The target was the heterocyst frequency control protein PatD, from Oscillatoriales.

Target sequence: MLTKEFHKAIAQFRQSLEKLQKTMVSDQSDVNQMTEAFGEVQTVFESRIMQLCDSDSQLQLQSYITETHKQMRLLGLDLRFLKASRHSATTRERLASMRDRISILIGYSTVVLDKTID

Starting minibinder sequence: SEVLEKRIKETIELMEQLKDELKRFISRYGPEGARKDNIELTIEFLKSMKIHLEDVIKHLEEALQ

Modelled complex:
Amino acid sequence: MLTKEFHKAIAQFRQSLEKLQKTMVSDQSDVNQMTEAFGEVQTVFESRIMQLCDSDSQLQLQSYITETHKQMRLLGLDLRFLKASRHSATTRERLASMRDRISILIGYSTVVLDKTID
Amino acid sequence: SEVLEKRIKETIELMEQLKDELKRFISRYGPEGARKDNIELTIEFLKSMKIHLEDVIKHLEEALQ
């Protein structure tokens, strides 16, 4: 069972992921807007989600933090390679990978939030 | 040109990051060094670098025309 503070942190993180997802709606996505939105996601992750690791928590919350941390590292990698891409096929492939990862991260957060009914 | 020099510099930076990731994998020898998460991250980095290198090769080939 999550406290109100944990629920708020995860909801804020999901909201930031949804903002990032919106910057990626079209194949003509603005990399600068994506980079800015990712920066917000990373800030919320580091300042809110990673701090959940230092408290006694249910096994499910620990699994959420571990899997989310892994996906955040991979998403950052996707963005770095996206910014280095020069050909449209490579760029589309990177965008598709990022969209999939963002959906996974939103899904993780949604499952945990749905199970936090007080 | 400055464009090609930028591409090579970007590639060097990515290769340095790959080196650091590989060193992290090697430093975790034994059961912990073979942890599934580290292996998965290493695989994804290697796949991503392969795609990047193919893109750079194509760019350099275009410059020869």

Every structure and every change in binding described here was predicted by computation, and none was measured.

## Candidate 1: L41M and H59Q

The first replacements, L41M and H59Q, were both on the binder's second helix. Leu41 rested against the target's Leu74, while His59 only grazed the target's Arg86 and His87. In the prediction, the pair appeared highly favorable to binding, and this candidate succeeded the starting design as the reference, the best design so far.

Met41 kept the Leu74 contact and also reached the target's Arg73, whereas Gln59 stayed peripheral. Elsewhere, binder Phe25 met target His69, and binder Arg28 met target Met50 and Asp54. Methionine's flexible reach may have helped, but neither replacement was tested alone.

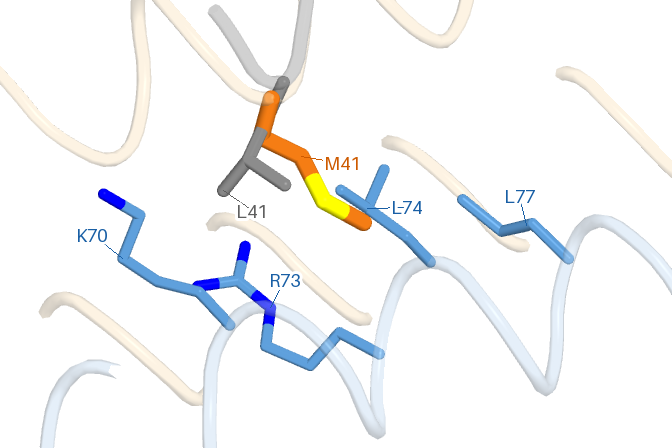
L41M is shown among target Lys70, Arg73, Leu74 and Leu77, with the old side chain gray, the new one orange and target residues blue. Only one of the repeated predictions is pictured each time, with dashes for its possible hydrogen bonds; some don't hold up in repeat predictions, and the text doesn't count them.

## Candidate 2: N38W

Next, N38W replaced a second-helix asparagine that hydrogen-bonded to the target's Arg73. Predicted binding improved, and this became the reference.

Curiously, Trp38 made no lasting contact with the target. Nearby, binder Asp37 gained packing against target Thr66, and binder Met41 against target Lys70. The benefit may have been indirect, since the tryptophan's own contacts did not explain it.

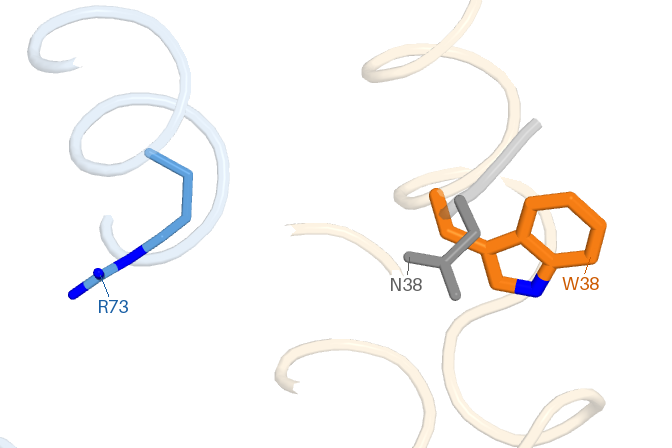
Here is N38W, drawn with the target's Arg73.

## Candidate 3: Q17L and D37I

Q17L and D37I made a polar position on each helix hydrophobic. Binder Gln17 lay against target Leu77 and Arg80, hydrogen-bonding to the latter. Binder Asp37 touched target Thr66 and formed a salt bridge with Lys70, close to the like-charged Glu67. Judged against the reference, the modelled hold was about as firm as before, and neither replacement was kept.

Both new side chains preserved the packing while giving up the polar bonds. Relief from repulsion by Glu67 may have offset those losses.

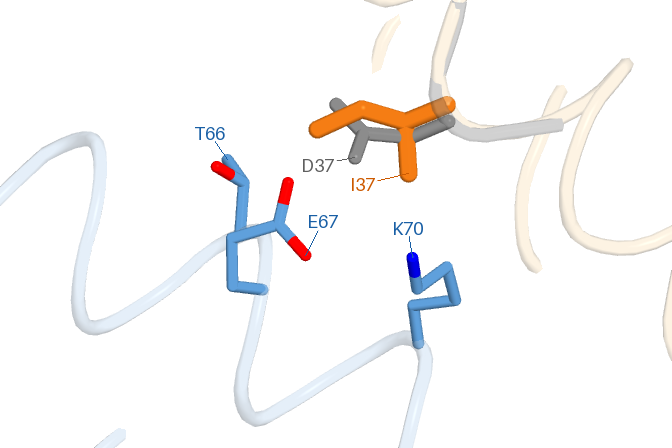
D37I appears beside target Thr66, Glu67 and Lys70.

## Candidate 4: L14I and D55N

L14I changed a first-helix leucine lying against the target's Arg80 and Phe81. D55N neutralized a second-helix aspartate that hydrogen-bonded to the target's His87, Thr90 and Arg86 backbone. Following these replacements, the binder was expected to bind less tightly, so the reference stood.

Ile14 retained both partners, but Asn55 hydrogen-bonded only to Thr90. An amide exchanges one of aspartate's accepting oxygens for a donor, which plausibly suited this target loop less well. A cost from isoleucine's branching could not be excluded.

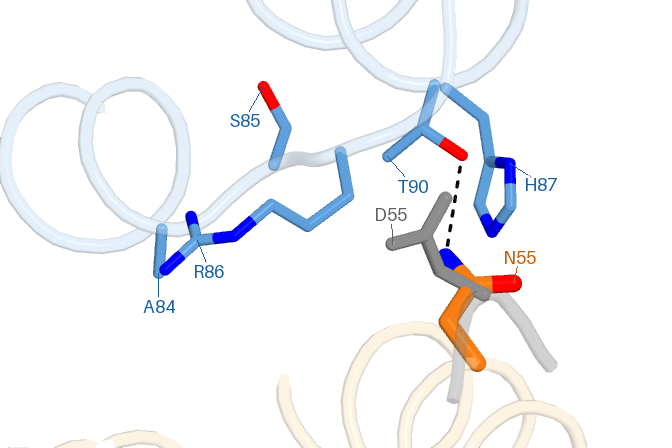
D55N is shown with the target's Ala84, Ser85, Arg86, His87 and Thr90.

## Candidate 5: R28I and S48V

R28I removed a first-helix arginine that touched target Met50 and paired with target Asp54. S48V replaced a second-helix serine that sat against target Phe81 and bonded to target Arg94 through both backbone and side chain. The predicted change in binding was a large decrease, and the candidate was dropped.

Ile28 touched target His69 instead of the former partners. Val48 kept the packing and backbone bond but had no hydroxyl to offer Arg94. Either loss could have mattered.

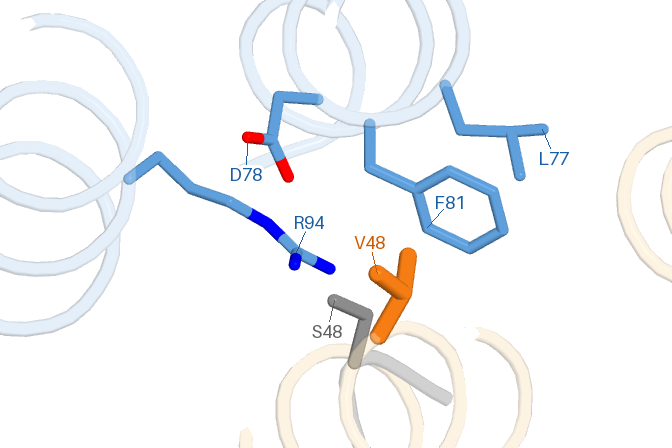
S48V is seen among target Leu77, Asp78, Phe81 and Arg94.

## Candidate 6: R28K and M49L

R28K kept the positive charge facing target Met50 and Asp54, while M49L shortened a second-helix residue resting on target Phe81. Edited this way, the binder was predicted to bind much less strongly, and the reference stayed.

Lys28 preserved the salt bridge and added packing against target Cys53 and His69, but Leu49 scarcely reached Phe81. That suggested a cost for leaving the aromatic ring less covered, although the lysine might also have contributed.

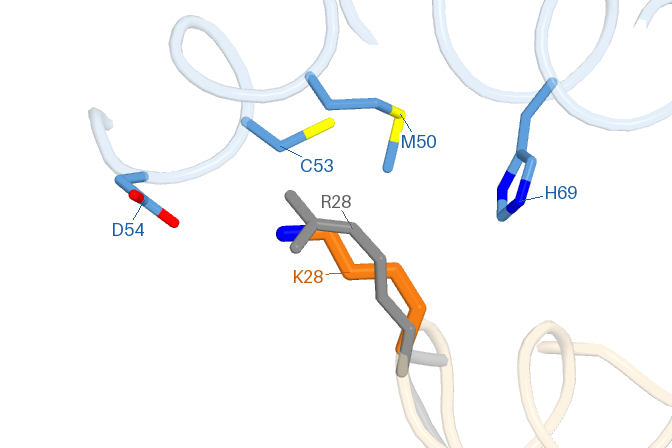
R28K is drawn with target Met50, Cys53, Asp54 and His69.

## Candidate 7: R24E

R24E reversed a charge on the first helix, where binder Arg24 sat near the target's likewise positive Arg73. Placed in the reference, it seemed inconsequential for predicted binding and was not adopted.

Glu24 found no stable partner on the target. Apparently, removing this repulsion was worth little without an attraction in its place.

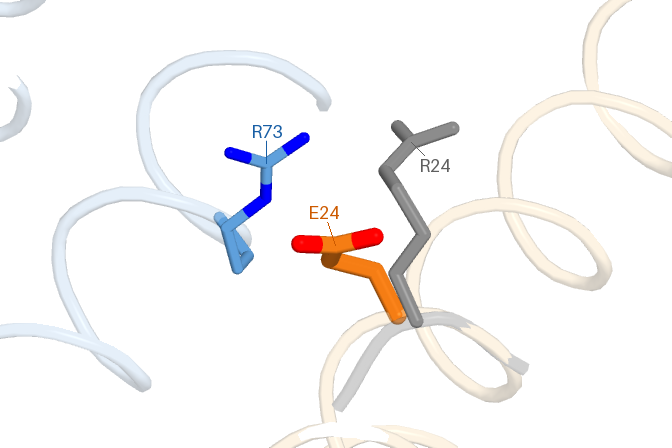
This view shows R24E and the target's Arg73.

## Candidate 8: Q17D and E21Y

Q17D and E21Y both altered the first helix. Gln17 touched target Leu77 and hydrogen-bonded to target Arg80, and Glu21 formed a salt bridge with target Arg73. Computed binding worsened sharply, and both were discarded.

Asp17 gained a salt bridge to Arg80 but lost the glutamine's packing, while Tyr21 hardly met Arg73. Binder Phe25 also came away from target His69 and Lys70. The new charge pair probably could not repay these combined losses.

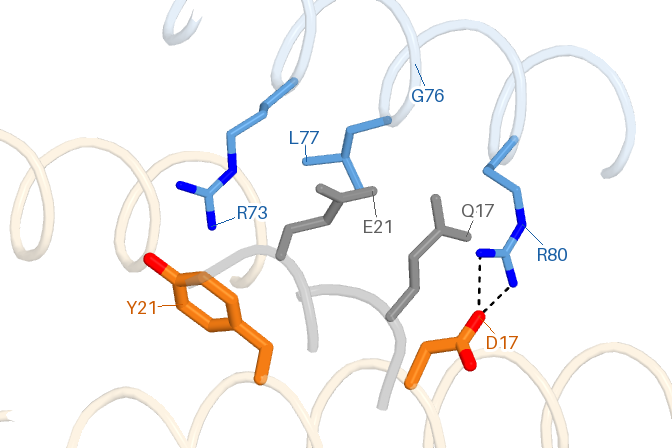
Q17D and E21Y appear with target Arg73, Gly76, Leu77 and Arg80.

## Candidate 9: F25L and F45N

F25L and F45N took an aromatic ring from each helix. Binder Phe25 lay against target His69 and Lys70, and binder Phe45 against target Leu77 and Phe81. Compared with the reference, the predicted grip was far looser, and the pair went no further.

Leu25 made no steady contact, and Asn45 retained only Leu77. The broad rings likely covered these surfaces better than a smaller or polar side chain could, though their separate contributions remained unknown.

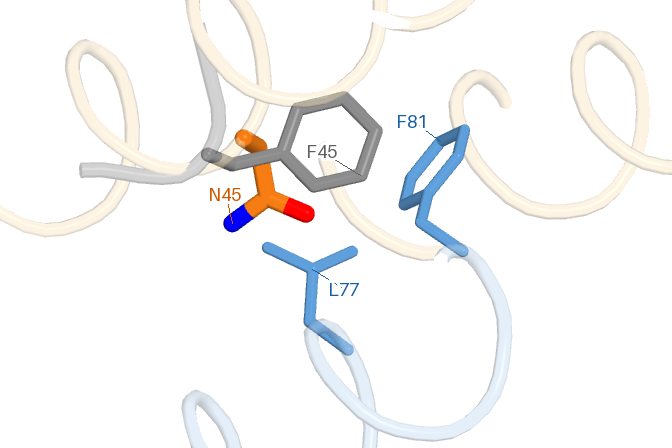
F45N is shown beside target Leu77 and Phe81.

## Candidate 10: E10D and F25H

On the first helix, E10D shortened the glutamate paired with target Arg86, and F25H changed the ring lying on target His69 and Lys70. After these replacements, the modelled binder bound much less tightly, leaving the reference in place.

Asp10 lost the salt bridge and merely brushed target Ala84, while His25 had no persistent partner. Keeping a charge or a ring was apparently insufficient when its reach or polarity changed.

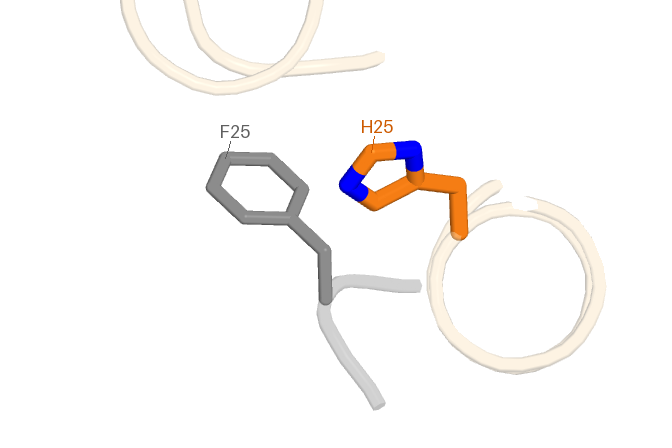
F25H is shown with the old binder laid onto the new pose, and no target residue is near enough to draw.

## Candidate 11: E10M and R24F

E10M and R24F made two first-helix positions hydrophobic: Glu10, the partner of target Arg86, and Arg24, the neighbor of target Arg73. The computed effect was a steep fall in binding, and neither was retained.

Met10 settled against target Ala84, and Phe24 against target His69 and Arg73. Added packing thus did not guarantee improvement. As in the previous candidate, the missing bridge to Arg86 was a plausible cause, but was not isolated.

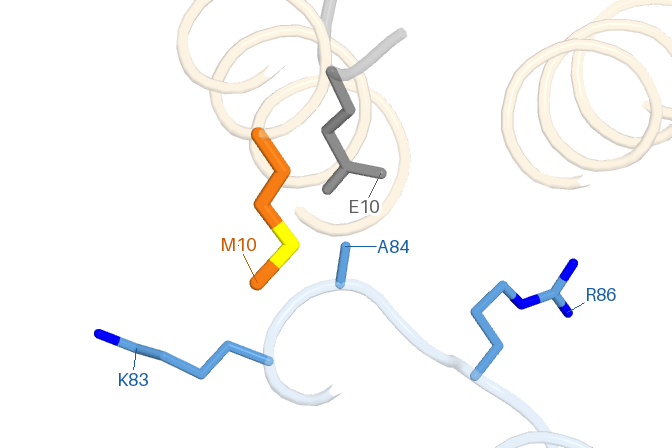
E10M is drawn with target Lys83, Ala84 and Arg86.

## Candidate 12: E21I

E21I, on its own, replaced the first-helix glutamate that paired with target Arg73. With this replacement, the binder was expected to bind far less strongly, and the reference was unchanged.

Ile21 found target Leu77, but the salt bridge vanished. Binder Phe25 and Tyr29 also lost their packing against target His69, as did binder Arg28 against target Met50. Leaving Arg73 without its acidic partner, beside the binder's positive Arg24, may have unsettled this end of the helix.

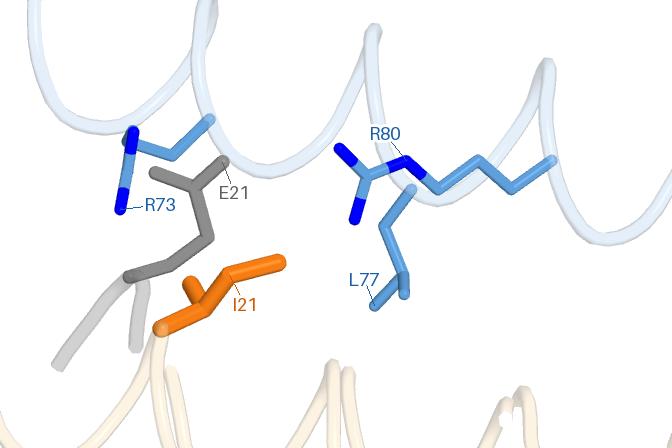
E21I appears among target Arg73, Leu77 and Arg80.

## Candidate 13: R7E

R7E reversed a charge early in the first helix. Binder Arg7 hydrogen-bonded to the backbone of target Ala84, while lying near the positive target Arg86. The replacement appeared strongly unfavorable to predicted binding and was set aside.

Glu7 did form a salt bridge with Arg86, but its side chain could not donate a hydrogen bond to a backbone carbonyl. The Ala84 bond was probably worth more than another acid near Arg86, which binder Glu10 already served.

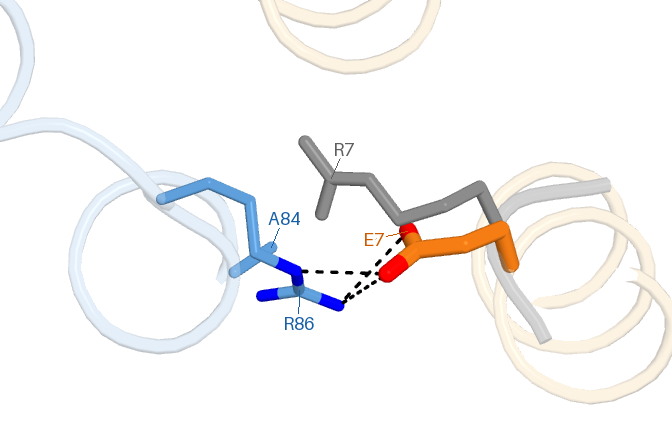
Here is R7E with target Ala84 and Arg86.

## Candidate 14: R7I and E44K

R7I replaced that same arginine bonded to target Ala84, and E44K reversed the charge of a second-helix glutamate resting on target Leu74. Modelled binding worsened greatly, so the reference remained.

Ile7 touched target Arg86 without making the backbone bond. Lys44 kept Leu74 but brought positive charge near target Arg101, and binder Phe25 and Arg28 lost packing. Both the missing bond and the new repulsion could have contributed.

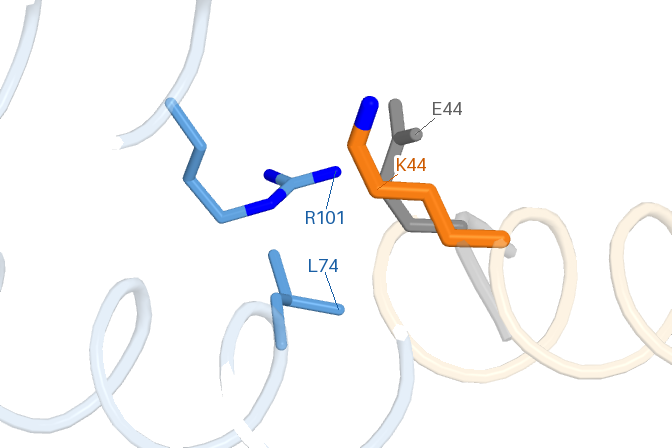
E44K is shown with target Leu74 and Arg101.

## Candidate 15: E21A and S48D

E21A removed the acid facing target Arg73, while S48D put an acid in place of the serine contacting target Phe81 and Arg94. Relative to the reference, the predicted hold was neither clearly firmer nor looser, and the pair was not carried forward.

Ala21 touched Arg73 without a salt bridge. Asp48 gained one with Arg94, despite the nearby negative target Asp78. A gain at one site may have balanced a loss at the other.

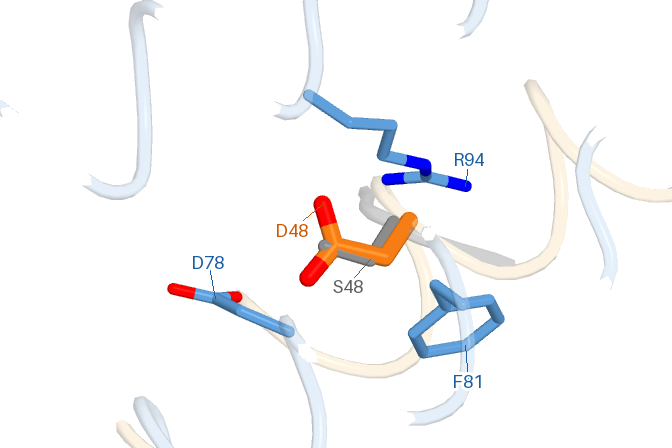
S48D is seen beside target Asp78, Phe81 and Arg94.

## Candidate 16: E21I and R24E

Now E21I and R24E came together, replacing both the glutamate that paired with target Arg73 and the arginine one helical turn along that lay near it. Following the double replacement, the binder was predicted to bind more tightly, and it became the reference.

Ile21 lay against target Arg73 and Leu77, while Glu24 took over the Arg73 salt bridge and hydrogen-bonded to target His69, though near the negative target Glu46. Binder Glu13 also paired with target Arg80. Recall that, separately, E21I had fared far worse and R24E had made little difference. The likely lesson was that position 21 could usefully become hydrophobic once position 24 supplied the acid.

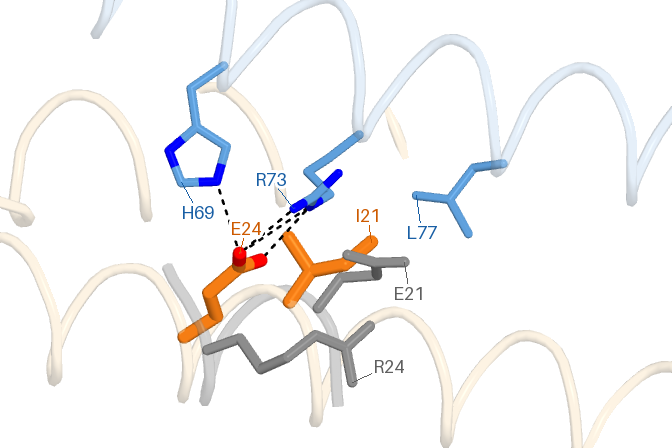
R24E and E21I are drawn with target His69, Arg73 and Leu77.

## Candidate 17: K58E

K58E reversed the charge of a lysine late in the second helix that leaned on target His87. The computed change in binding was essentially nil, and the replacement was not kept.

Glu58 hydrogen-bonded to His87, and both it and binder Asp55 formed salt bridges with target Arg86. Binder Glu10 lost its own bridge, however, so Arg86 seemed to have traded partners for little net benefit.

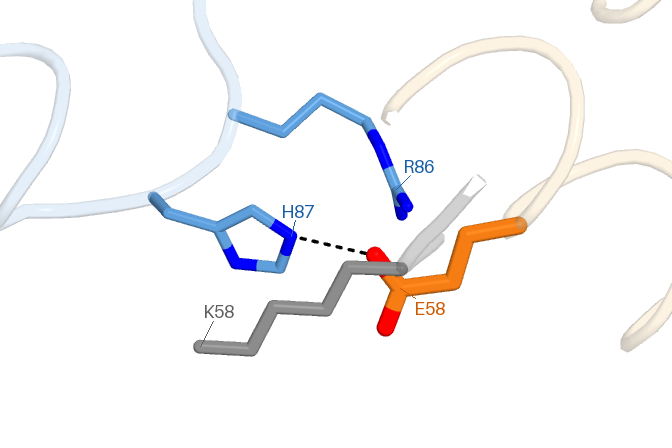
K58E appears with target Arg86 and His87.

## Candidate 18: I21Y

I21Y put a tyrosine where the first-helix isoleucine lay against target Arg73 and Leu77. So edited, the binder was expected to bind much less strongly, and the isoleucine stayed.

Tyr21 kept Arg73 but lost Leu77, and binder Glu24 and Phe25 both lost contact with target His69. The bulky ring probably fitted poorly enough to disturb its neighbors.

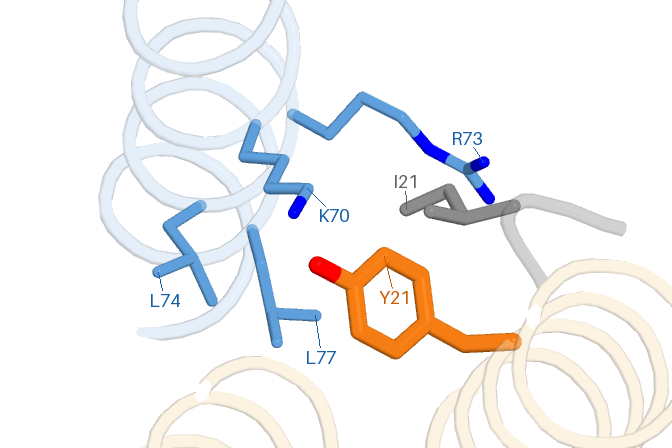
I21Y is shown among target Lys70, Arg73, Leu74 and Leu77.

## What the predictions favored

The best design overall was candidate 16, which carried E21I, R24E, N38W, L41M and H59Q. It was predicted to bind far better than the start, with a confidently modelled interface.

Final sequence: SEVLEKRIKETIELMEQLKDILKEFISRYGPEGARKDWIEMTIEFLKSMKIHLEDVIKQLEEALQ

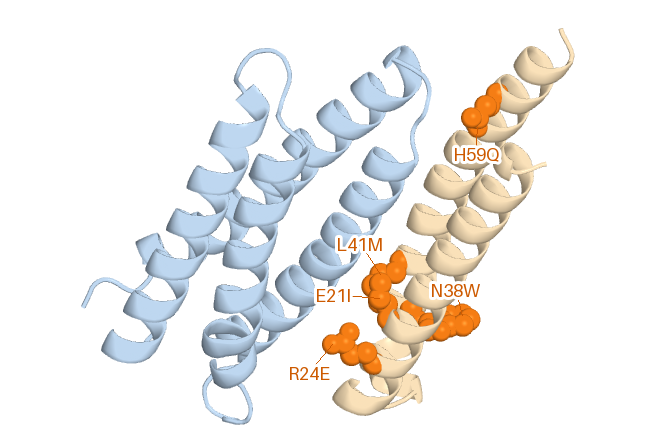
The whole final complex is shown with the target pale blue, the binder pale orange and the side chains that differ from the start as orange spheres.

The predictions favored hydrophobic cover for the target's Leu74, Leu77 and Phe81, supplied by binder Leu14, Ile21, Met41, Phe45 and Met49, with binder Phe25 against target His69 and Lys70. Tryptophan at binder position 38 was also favored, for unclear reasons.

Around that center, they favored acids within reach of the target's positive residues: binder Glu10 for Arg86 and, alongside Ile21, binder Glu24 for Arg73. They also favored keeping specific hydrogen bonds, from binder Arg7 to the target's Ala84 backbone, binder Ser48 to target Arg94, and binder Asp55 to target Arg86, His87 and Thr90. Binder Arg28 held the edge at target Met50.

The clearest things to avoid, by these predictions, were an acid at binder position 7, tyrosine at 21, and isoleucine at 21 while 24 remained arginine. With less certainty, because the replacements came in pairs, they also disfavored shorter or more polar side chains at 25, 45 and 49, losing Glu10, Arg28 or Asp55, valine at 48, and a positive charge at 44.